# Reading a nanobody interface on a family 5 solute-binding protein

## The starting design and how it sits

The target is an extracellular solute-binding protein, family 5, from Aurantimonadaceae, and the sequence may be just one domain of it. The binder is a nanobody of 124 residues, and both chains are numbered straight through from their first residue. Everything below, structures and outcomes alike, comes from a structure prediction model; no assay has measured any of it.

Target sequence: MVLATVALAGCRTDAAPLAVPVGPAPNAAEVRYIRDTGAAIYRRQGFERTRGFVFAEPGRGFAVCLRAPLRDGRLDHTLLILQRRIEGAVSQVEDDATILRAAADVGPCRNRSDWVPA

Starting nanobody: QVQLVESGGGLVQPGGSLRLSCAASGFDISSYAIGWFRQDPGKEREFVAALNGIRSKTAYADSVKGRFTISRDNAKNTLYLQMNNPKPEDTAVYYCARSDRLRLSTFRETAKYWGQGTQVTVSS

Predicted structure:
């Protein structure tokens, strides 16, 4: 029988690595792209995005949701789908997005609690 | 709802000019790839020109380069096709179309919303 003597490590909660949240998130270049694209879509300040991708897989794309207040106070949702990840430099990225705004298409954006400033 | 309404078609002489308009409603044209196709009866629909409102990029079919110019007026939410020096082979119904994709190189395959079309006839 072997006793584990790592009780000192177990007592120091600040020494345990924090779990990285599951699911990918936009990198800094992608956040810039999303912000610039959303600003062009809404023509308004103060819109929000989801913190992470609402789905992220090859073939389907790398999607975030955007939301912004409409003039009448309702929230507009946009599903913005990157066709590939953006690594921070190159112009072909700007040609690979899909924009969906119809109610039938923005299901992934409804009832979310992970909104952050874009 | 997304609507596209073409206007400005008609009869034009070779070497003249004609300006087509596409009034958009239900969306902001500055946020989408939007452009023009044309079709004669019994033939396949042909790409003419498109622009990407977000990226300020344009693309033209080789058959119209140097003669046609695509442009937009964001304040009027209207897309234009200026047709200079038209030829009889430019005779067609011209359609305005929008894609959800920003990439212009795939606009032929991704165009999803269509107007009713406007007839252009080039005669001698």
């Amino acid at each position: 029988m072997v006793l584990a003597t790592v009780a000192l490590a177990g007592c120091r909660t600040d020494a345990a690595p924090l779990a990285v949240p599951v699911g990918p998130a936009p990198n800094a270049a992608e956040v810039r792209y999303i912000r610039d694209t959303g600003a062009a879509i809404y023509r308004r300040q103060g819109f929000e995005r989801t913190r992470g991708f609402v789905f992220a897989e090859p073939g389907r794309g790398f999607a975030v949701c955007l939301r912004a207040p409409l003039r009448d106070g309702r929230l507009d949702h946009t599903l913005l789908i990157l066709q590939r990840r953006i690594e921070g430099a190159v112009s072909q990225v700007e040609d690979d997005a899909t924009i969906l705004r119809a109610a039938a298409d923005v299901g992934p954006c409804r009832n979310r609690s992970d909104w952050v400033p874009a | 709802q997304v609507q596209l309404v073409e206007s400005g078609g008609g009869l034009v002489q070779p070497g003249g000019s004609l300006r087509l308009s596409c009034a958009a409603s239900g969306f902001d044209i500055s946020s989408y790839a939007i452009g023009w196709f044309r079709q004669d009866p019994g033939k396949e629909r042909e790409f003419v020109a498109a622009l990407n409102g977000i990226r300020s990029k344009t693309a033209y079919a080789d058959s119209v380069k140097g003669r046609f110019t695509i442009s937009r007026d964001n304040a009027k939410n209207t897309l234009y096709l200026q047709m200079n020096n038209p030829k009889p082979e430019d005779t067609a119904v011209y359609y305005c179309a929008r894609s959800d994709r920003l990439r212009l190189s795939t606009f032929r395959e991704t165009a999803k919303y269509w107007g009713q079309g406007t007839q252009v006839t080039v005669s001698s």

In the starting model, the nanobody's CDR3 runs beside a target strand. Asp100, Leu102 and Arg103 pair backbone to backbone with the target's Ile99, Ala97 and Asp95. The side chain of Asp100 rests against Leu100, that of Leu102 against Ala97 and Ile99, and that of Arg103 against Asp95. Between them, Arg101 lies along the target's Gln83 and Thr98.

CDR2 covers a target helix: Ile54 sits against Ala40, while Arg55 hydrogen-bonds to Tyr33 and Thr37. CDR1 adds Ser30, hydrogen-bonded to the target's Arg43. The site is therefore mixed, with a greasy patch, an acidic stretch at Glu94, Asp95 and Asp96, and several arginines.

## CDR3 along the target strand

Round 1 is a single mutation, Asp100 to Gln, at the CDR3 residue that pairs with Ile99 and leans on Leu100. It is predicted to bind much worse, so the starting design remains the incumbent. The model finds no reliable placement for Gln100, and so there are no new contacts to read. Gln is similar in size to Asp but longer and uncharged, and either difference might matter here.

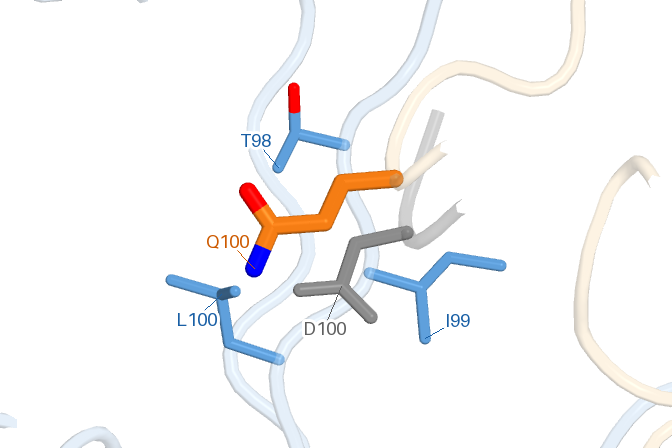
Close-up of Asp100 to Gln, with the old side chain in gray, the new one in orange and the target's Thr98, Ile99 and Leu100 in blue. In every panel, a dashed line is a polar contact in that particular model; only those that persist from model to model count as bonds in the text.

Round 2 moves two residues along, with Leu102 to Arg. Leu102 pairs with the target's Ala97 and covers Ala97 and Ile99 with its side chain. The mutation brings a large predicted loss, and the incumbent stays. Arg102 has no trustworthy position in the model. A likely reason is that a long, charged side chain is a poor replacement for a greasy one beside Ala97 and Ile99.

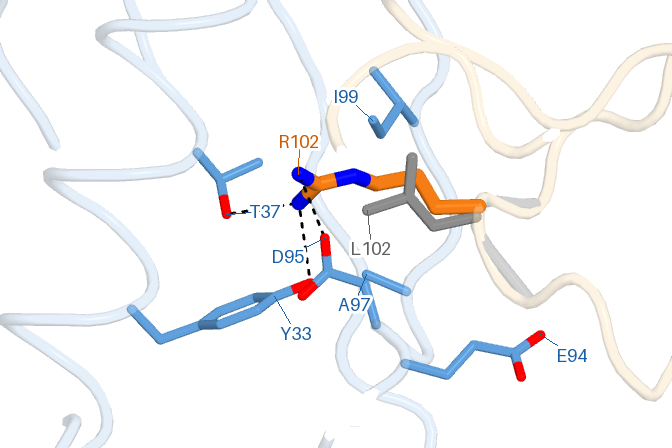
Close-up of Leu102 to Arg, with the target's Tyr33, Thr37, Glu94, Asp95, Ala97 and Ile99.

## CDR2 over the helix

Round 3 combines Ile54 to Met, Arg55 to Met and Arg101 to Thr. The old residues cover Ala40, hydrogen-bond to Tyr33 and Thr37, and lie along Gln83 and Thr98, in that order. The trio is far inferior by the score, and the incumbent is kept. None of the three new residues can be placed with confidence, so the damage can't be assigned to one of them. The set does remove two positive charges near an acidic stretch, which may contribute.

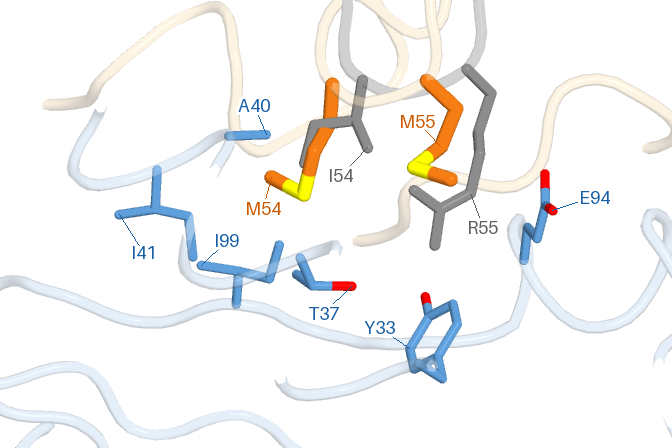
Close-up of Ile54 to Met and Arg55 to Met, with the target's Tyr33, Thr37, Ala40, Ile41, Glu94 and Ile99.

Round 4 is Ile54 to Val alone, trimming the side chain that sits against Ala40. Predicted binding is greatly improved, and this variant becomes the incumbent. Val54 now rests against Thr37 instead. Elsewhere, Asn52 gains a hydrogen bond to Asp95, Leu102 also touches Asp95, and Arg101 comes near the target's Arg84, a like charge. Arg55 gives up its bond to Tyr33. The smaller side chain may let the loops settle differently, but the contacts don't prove that.

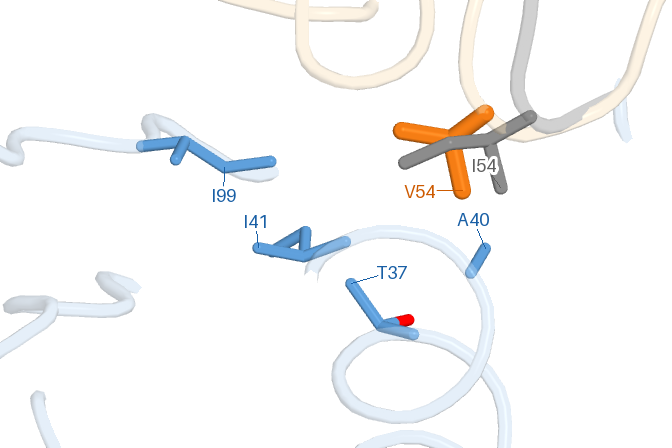
Close-up of Ile54 to Val, with the target's Thr37, Ala40, Ile41 and Ile99.

Round 5 pairs Arg55 to Lys with Leu102 to Tyr. In the incumbent, Arg55 hydrogen-bonds to Thr37 and forms a salt bridge with Asp95, while Leu102 lies against Asp95 and Ile99 and pairs with Ala97. The double mutant is predicted to destabilize the complex severely, so it is dropped. Neither new residue gets a dependable position. Lys keeps the positive charge, so charge alone doesn't explain the result, and the two changes can't be separated.

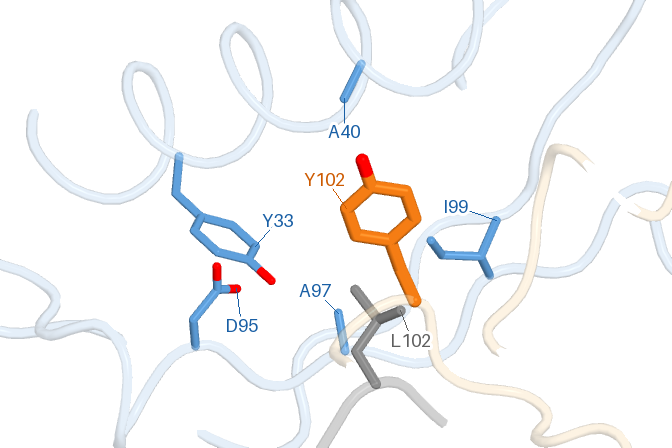
Close-up of Leu102 to Tyr, with the target's Tyr33, Ala40, Asp95, Ala97 and Ile99.

Round 6 joins Tyr32 to Trp, Arg55 to His and Arg101 to Thr. Tyr32, in CDR1, sits against Ile99. Arg55 holds Thr37 and Asp95 as before, and Arg101 makes a salt bridge with Asp96 while lying near Gln83 and Arg84. The outcome is a large predicted loss, and the incumbent doesn't change. The model is unsure of all three replacements. Weaker positive charge facing Asp95 and Asp96 is a plausible factor, though the larger ring at 32 could be one too.

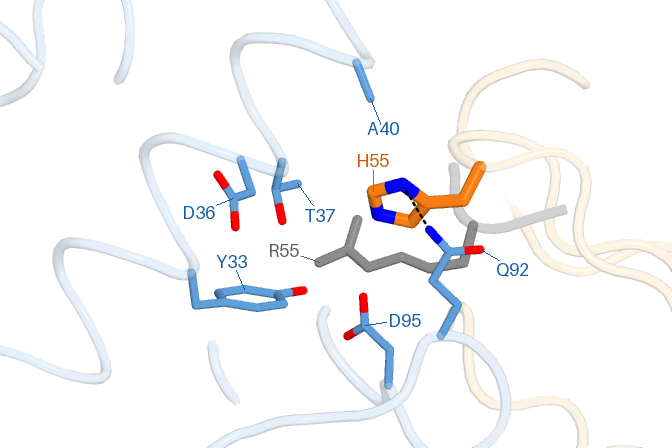
Close-up of Arg55 to His, with the target's Tyr33, Asp36, Thr37, Ala40, Gln92 and Asp95.

Round 7 takes Val54 back to Ile and adds Glu109 to Arg. Val54 rests against Thr37, and Glu109, late in CDR3, has no steady contact with the target. The pair is predicted to bind better and becomes the incumbent. Ile54 returns to Ala40, while Arg109 still touches nothing steadily. The contacts don't show which mutation helps. Swapping a negative charge for a positive one could suit a target with an acidic stretch, but that is only a guess.

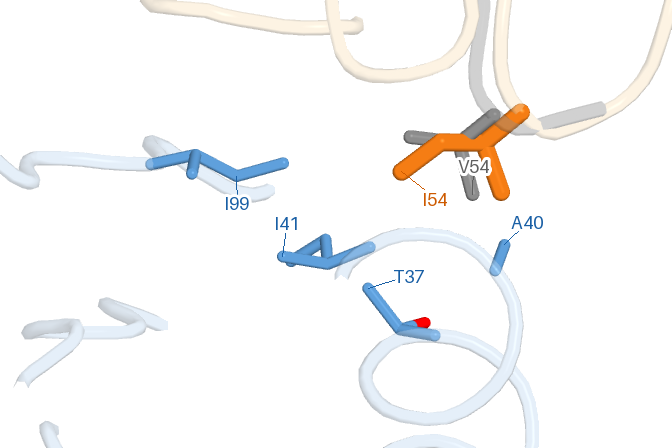
Close-up of Val54 to Ile, with the target's Thr37, Ala40, Ile41 and Ile99.

## The middle of CDR3, residues 101 and 102

Round 8 brings Ser31 to Leu, Arg101 to Ile and Leu102 to Val. Ser31 only grazes Ala40, Ile41 and Ile99. Arg101 has its salt bridge with Asp96, and Leu102 lies against Asp95 and Ile99 while pairing with Ala97. The triple mutant is much inferior by the score, leaving the incumbent in place. Leu31 does settle against Ala40 and Ile41, and Val102 keeps the pairing but loses Ile99. Ile101 touches only Thr98, Ile54 leaves Ala40, and Arg55 loses Thr37. One likely contributor is that uncharged Ile cannot replace the salt bridge to Asp96.

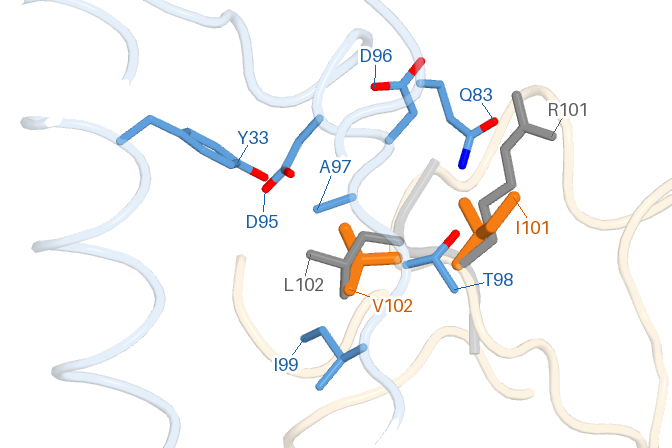
Close-up of Leu102 to Val and Arg101 to Ile, with the target's Tyr33, Gln83, Asp95, Asp96, Ala97, Thr98 and Ile99.

Round 9 tests Leu102 to Pro by itself, at the same residue that pairs with Ala97 and covers Asp95 and Ile99. A large predicted loss follows, and the incumbent stands. Pro102 still reaches Ile99, but the pairing with Ala97 is gone, as is Asn52's bond to Asp95. Arg101 and Arg103 both move out of range of the target's Arg84, and Ser31 gains a hydrogen bond to the target's Arg101. Proline is rigid and generally suits backbone pairing badly, which probably accounts for part of this.

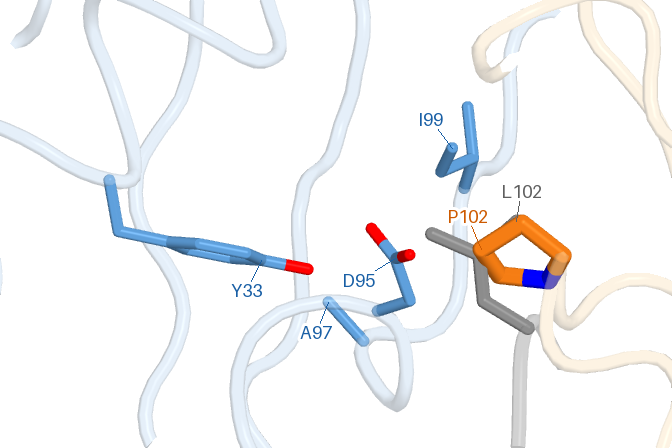
Close-up of Leu102 to Pro, with the target's Tyr33, Asp95, Ala97 and Ile99.

## CDR1 and its neighbours

Round 10 combines Asp28 to Gly, Arg55 to Val and Lys57 to Asp. Asp28 forms a salt bridge with the target's Arg43. Arg55 holds Thr37 and Asp95 and lies against Tyr33, while Lys57 makes only passing contact with Ser91. Predicted binding is sharply reduced, so none of these is carried forward. The new residues have no dependable placement. The set strips out two charged partners at once, a reasonable suspect, but no single change can be singled out.

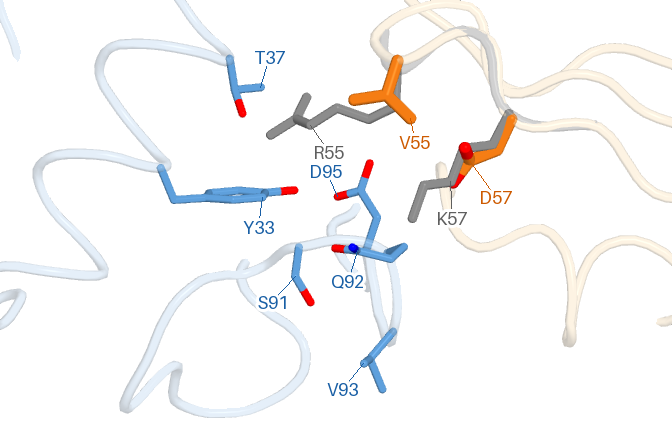
Close-up of Arg55 to Val and Lys57 to Asp, with the variant laid onto the earlier design's pose and the target's Tyr33, Thr37, Ser91, Gln92, Val93 and Asp95 shown.

Round 11 is Ser31 to Tyr with Asp100 to Trp. Ser31 has only light contact with the helix and Ile99; Asp100 pairs with Ile99 and leans on Leu100. This double mutant is predicted to bind far worse, and the incumbent holds. Tyr31 finds Ile41 and the target's Arg101, yet Trp100 lies against Gln83 and no longer pairs with Ile99. Ile54 gains contact with Ile99 as Tyr32 loses it. Trp is much larger than Asp, which may be why the strand contact slips.

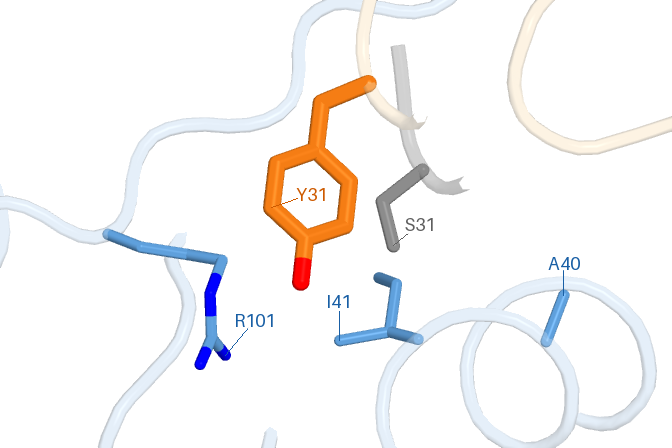
Close-up of Ser31 to Tyr, with the target's Ala40, Ile41 and Arg101.

Round 12 puts Ser31 to Ile together with Ser56 to Gly and Arg108 to Gly. Ser31 grazes the same three residues as before, while Ser56 and Arg108 have no steady target contact. The trio is superior by the score and becomes the incumbent. Ile31 now sits against Ile41 and the target's Arg101, and the backbone of Ser105 gains a hydrogen bond to Glu94. A greasier side chain beside Ile41 is a sensible partial explanation, but the two glycines came along with it and their share is unknown.

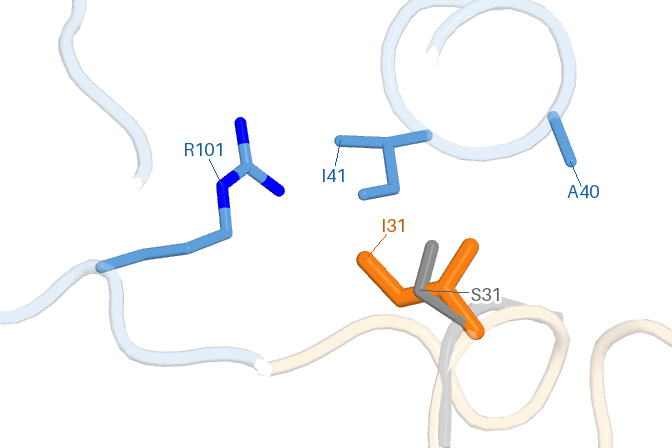
Close-up of Ser31 to Ile, with the target's Ala40, Ile41 and Arg101.

Round 13 changes Tyr32 to Pro, Arg55 to Ser and Leu102 to Val. Tyr32 covers Ile99, Arg55 bonds to Thr37 and bridges to Asp95, and Leu102 pairs with Ala97 beside Asp95 and Ile99. The model predicts a heavy loss, and the incumbent is unchanged. Pro32 keeps Ile99, and Val102 keeps its pairing and even touches more residues. Ser55, however, has no steady contact, and Arg103 loses its pairing with Asp95. Short, neutral Ser cannot supply Arg's salt bridge, the clearest deficit here.

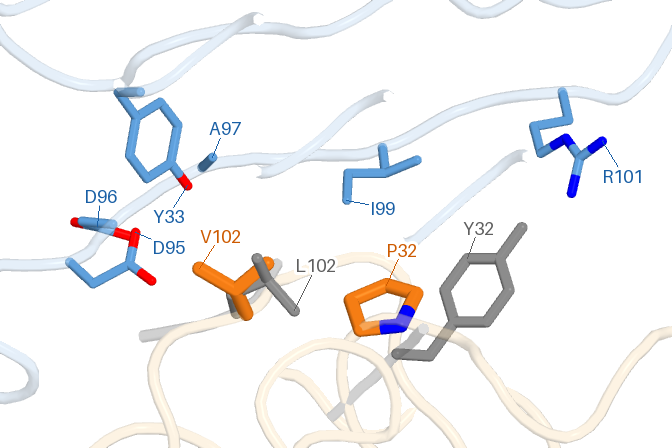
Close-up of Leu102 to Val and Tyr32 to Pro, with the target's Tyr33, Asp95, Asp96, Ala97, Ile99 and Arg101.

## The acidic stretch facing CDR3

Round 14 makes Tyr32 to Ser, Arg101 to Ser and Arg103 to Leu. Tyr32 covers Ile99, Arg101 bridges to Asp96, and Arg103 bridges to both Glu94 and Asp96 while pairing with Asp95. The combination is predicted to bind worse, so it isn't adopted. Ser32 touches nothing steadily, and Ser101 only skims Asp96, Ala97 and Thr98. Leu103 keeps the pairing and lies near Glu94 and Asp96, but Ser105 loses its hydrogen bonds to Glu94. Removing two positive charges opposite acidic residues likely hurts, although the loss of Tyr32 is mixed in.

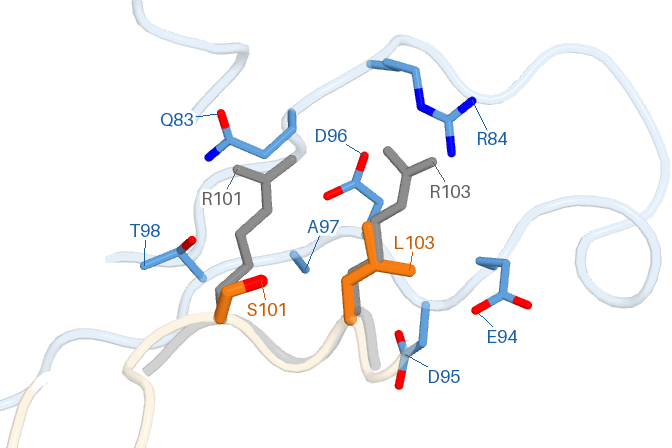
Close-up of Arg103 to Leu and Arg101 to Ser, with the target's Gln83, Arg84, Glu94, Asp95, Asp96, Ala97 and Thr98.

Round 15 is Ile54 to Phe, Leu102 to Phe and Arg103 to Leu. Ile54 covers Ala40, Leu102 pairs with Ala97, and Arg103 has its two salt bridges. Again there is a predicted loss, and the incumbent remains. Phe54 reaches Ala40 and Ile99, and Phe102 touches four residues from Asp95 to Ile99, but its backbone now bonds to Asp96 instead of Ala97. Leu103 lies against Val93 and Asp96, Asn52 loses Asp95, and Tyr32 gains a hydrogen bond to the backbone of Ile99. More greasy contact evidently doesn't compensate, perhaps because Arg103's salt bridges are gone.

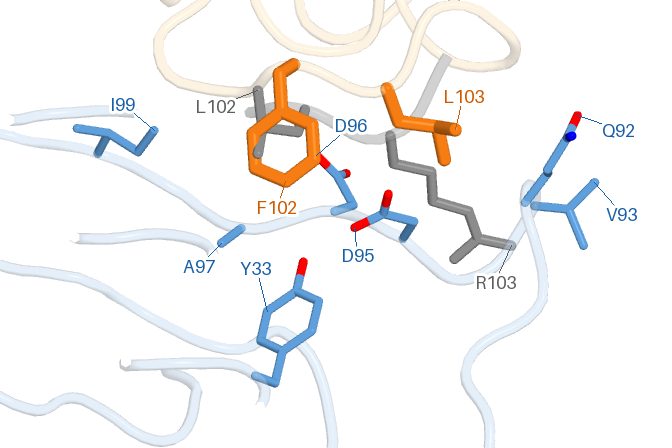
Close-up of Leu102 to Phe and Arg103 to Leu, with the target's Tyr33, Gln92, Val93, Asp95, Asp96, Ala97 and Ile99.

Round 16 is Ser105 to Arg alone. Ser105 hydrogen-bonds to Glu94 through both its backbone and its side chain. Predicted binding is essentially unchanged, and the incumbent is retained. Arg105 merely brushes Val93, and Arg103 no longer lies against Glu94, though its other contacts persist. The added positive charge makes no salt bridge with Glu94 in the model, which fits the lack of a gain.

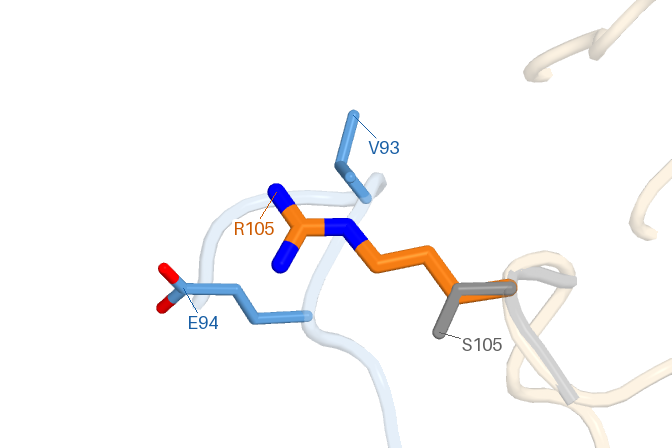
Close-up of Ser105 to Arg, with the target's Val93 and Glu94.

Round 17 sets Ser30 to Tyr, Ile54 to Phe and Arg101 to His. Ser30 hydrogen-bonds to the target's Arg43, Ile54 covers Ala40, and Arg101 bridges to Asp96 beside Gln83. The variant is inferior by the score, and the incumbent stays. Tyr30 moves onto Ala40 and loses Arg43, Phe54 covers Thr37 and Ala40, and His101 keeps only a hydrogen bond and close contact with Asp96, plus Ala97. Ile31 trades the target's Arg101 for Ile99. His is usually less charged than Arg, so a weaker hold on Asp96 may be part of the cause.

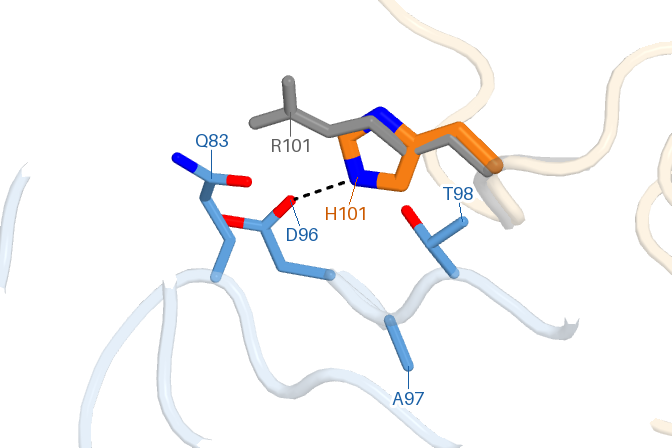
Close-up of Arg101 to His, with the target's Gln83, Asp96, Ala97 and Thr98.

## The best design as a whole

The best design overall is the incumbent from round 12. It differs from the start by Ser31 to Ile, Ser56 to Gly, Arg108 to Gly and Glu109 to Arg, and is predicted to bind far better than the start.

Best nanobody: QVQLVESGGGLVQPGGSLRLSCAASGFDISIYAIGWFRQDPGKEREFVAALNGIRGKTAYADSVKGRFTISRDNAKNTLYLQMNNPKPEDTAVYYCARSDRLRLSTFGRTAKYWGQGTQVTVSS

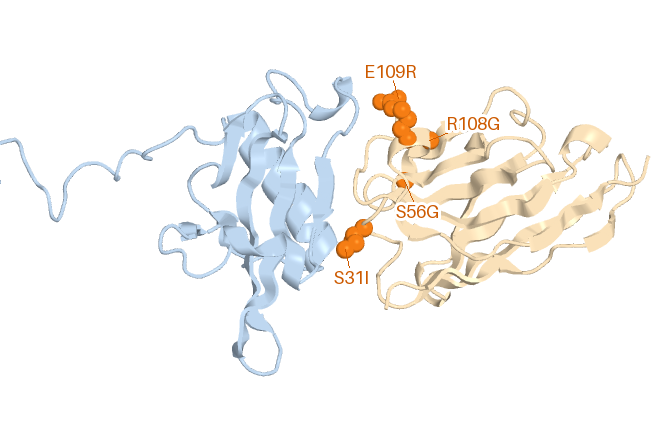
The whole final complex, with the target in pale blue, the binder in pale orange and the side chains that differ from the start as orange spheres.

## What this target wants from a binder

The predictions favor a CDR3 that pairs with the target strand and keeps its side chains. Leu102 is the best-supported position: Arg and Pro each cause a large predicted loss alone, and Tyr, Val and Phe appear only in losing combinations. Asp100 also looks worth keeping, since Gln fails alone and Trp fails in company.

Facing Glu94, Asp95 and Asp96, the predictions favor arginine at 55, 101 and 103. Every replacement tried there sits in a losing combination, so the case is consistent but never isolated. Even Lys at 55 does not rescue its pair. More positive charge isn't automatically useful, as Arg at 105 shows.

Over the helix, position 54 suits a mid-sized greasy residue. Val wins alone and Ile wins alongside Glu109 to Arg, so their order is unsettled, while Met and Phe appear only in losing sets. At 31, Ile is in a winning set, but Leu and Tyr are in losing ones with other disruptive changes. Tyr32, Ser30 and Asp28 are best left alone for now, on similarly mixed evidence. The gains that came with changes at 56, 108 and 109, which touch nothing steadily, remain unexplained by contacts.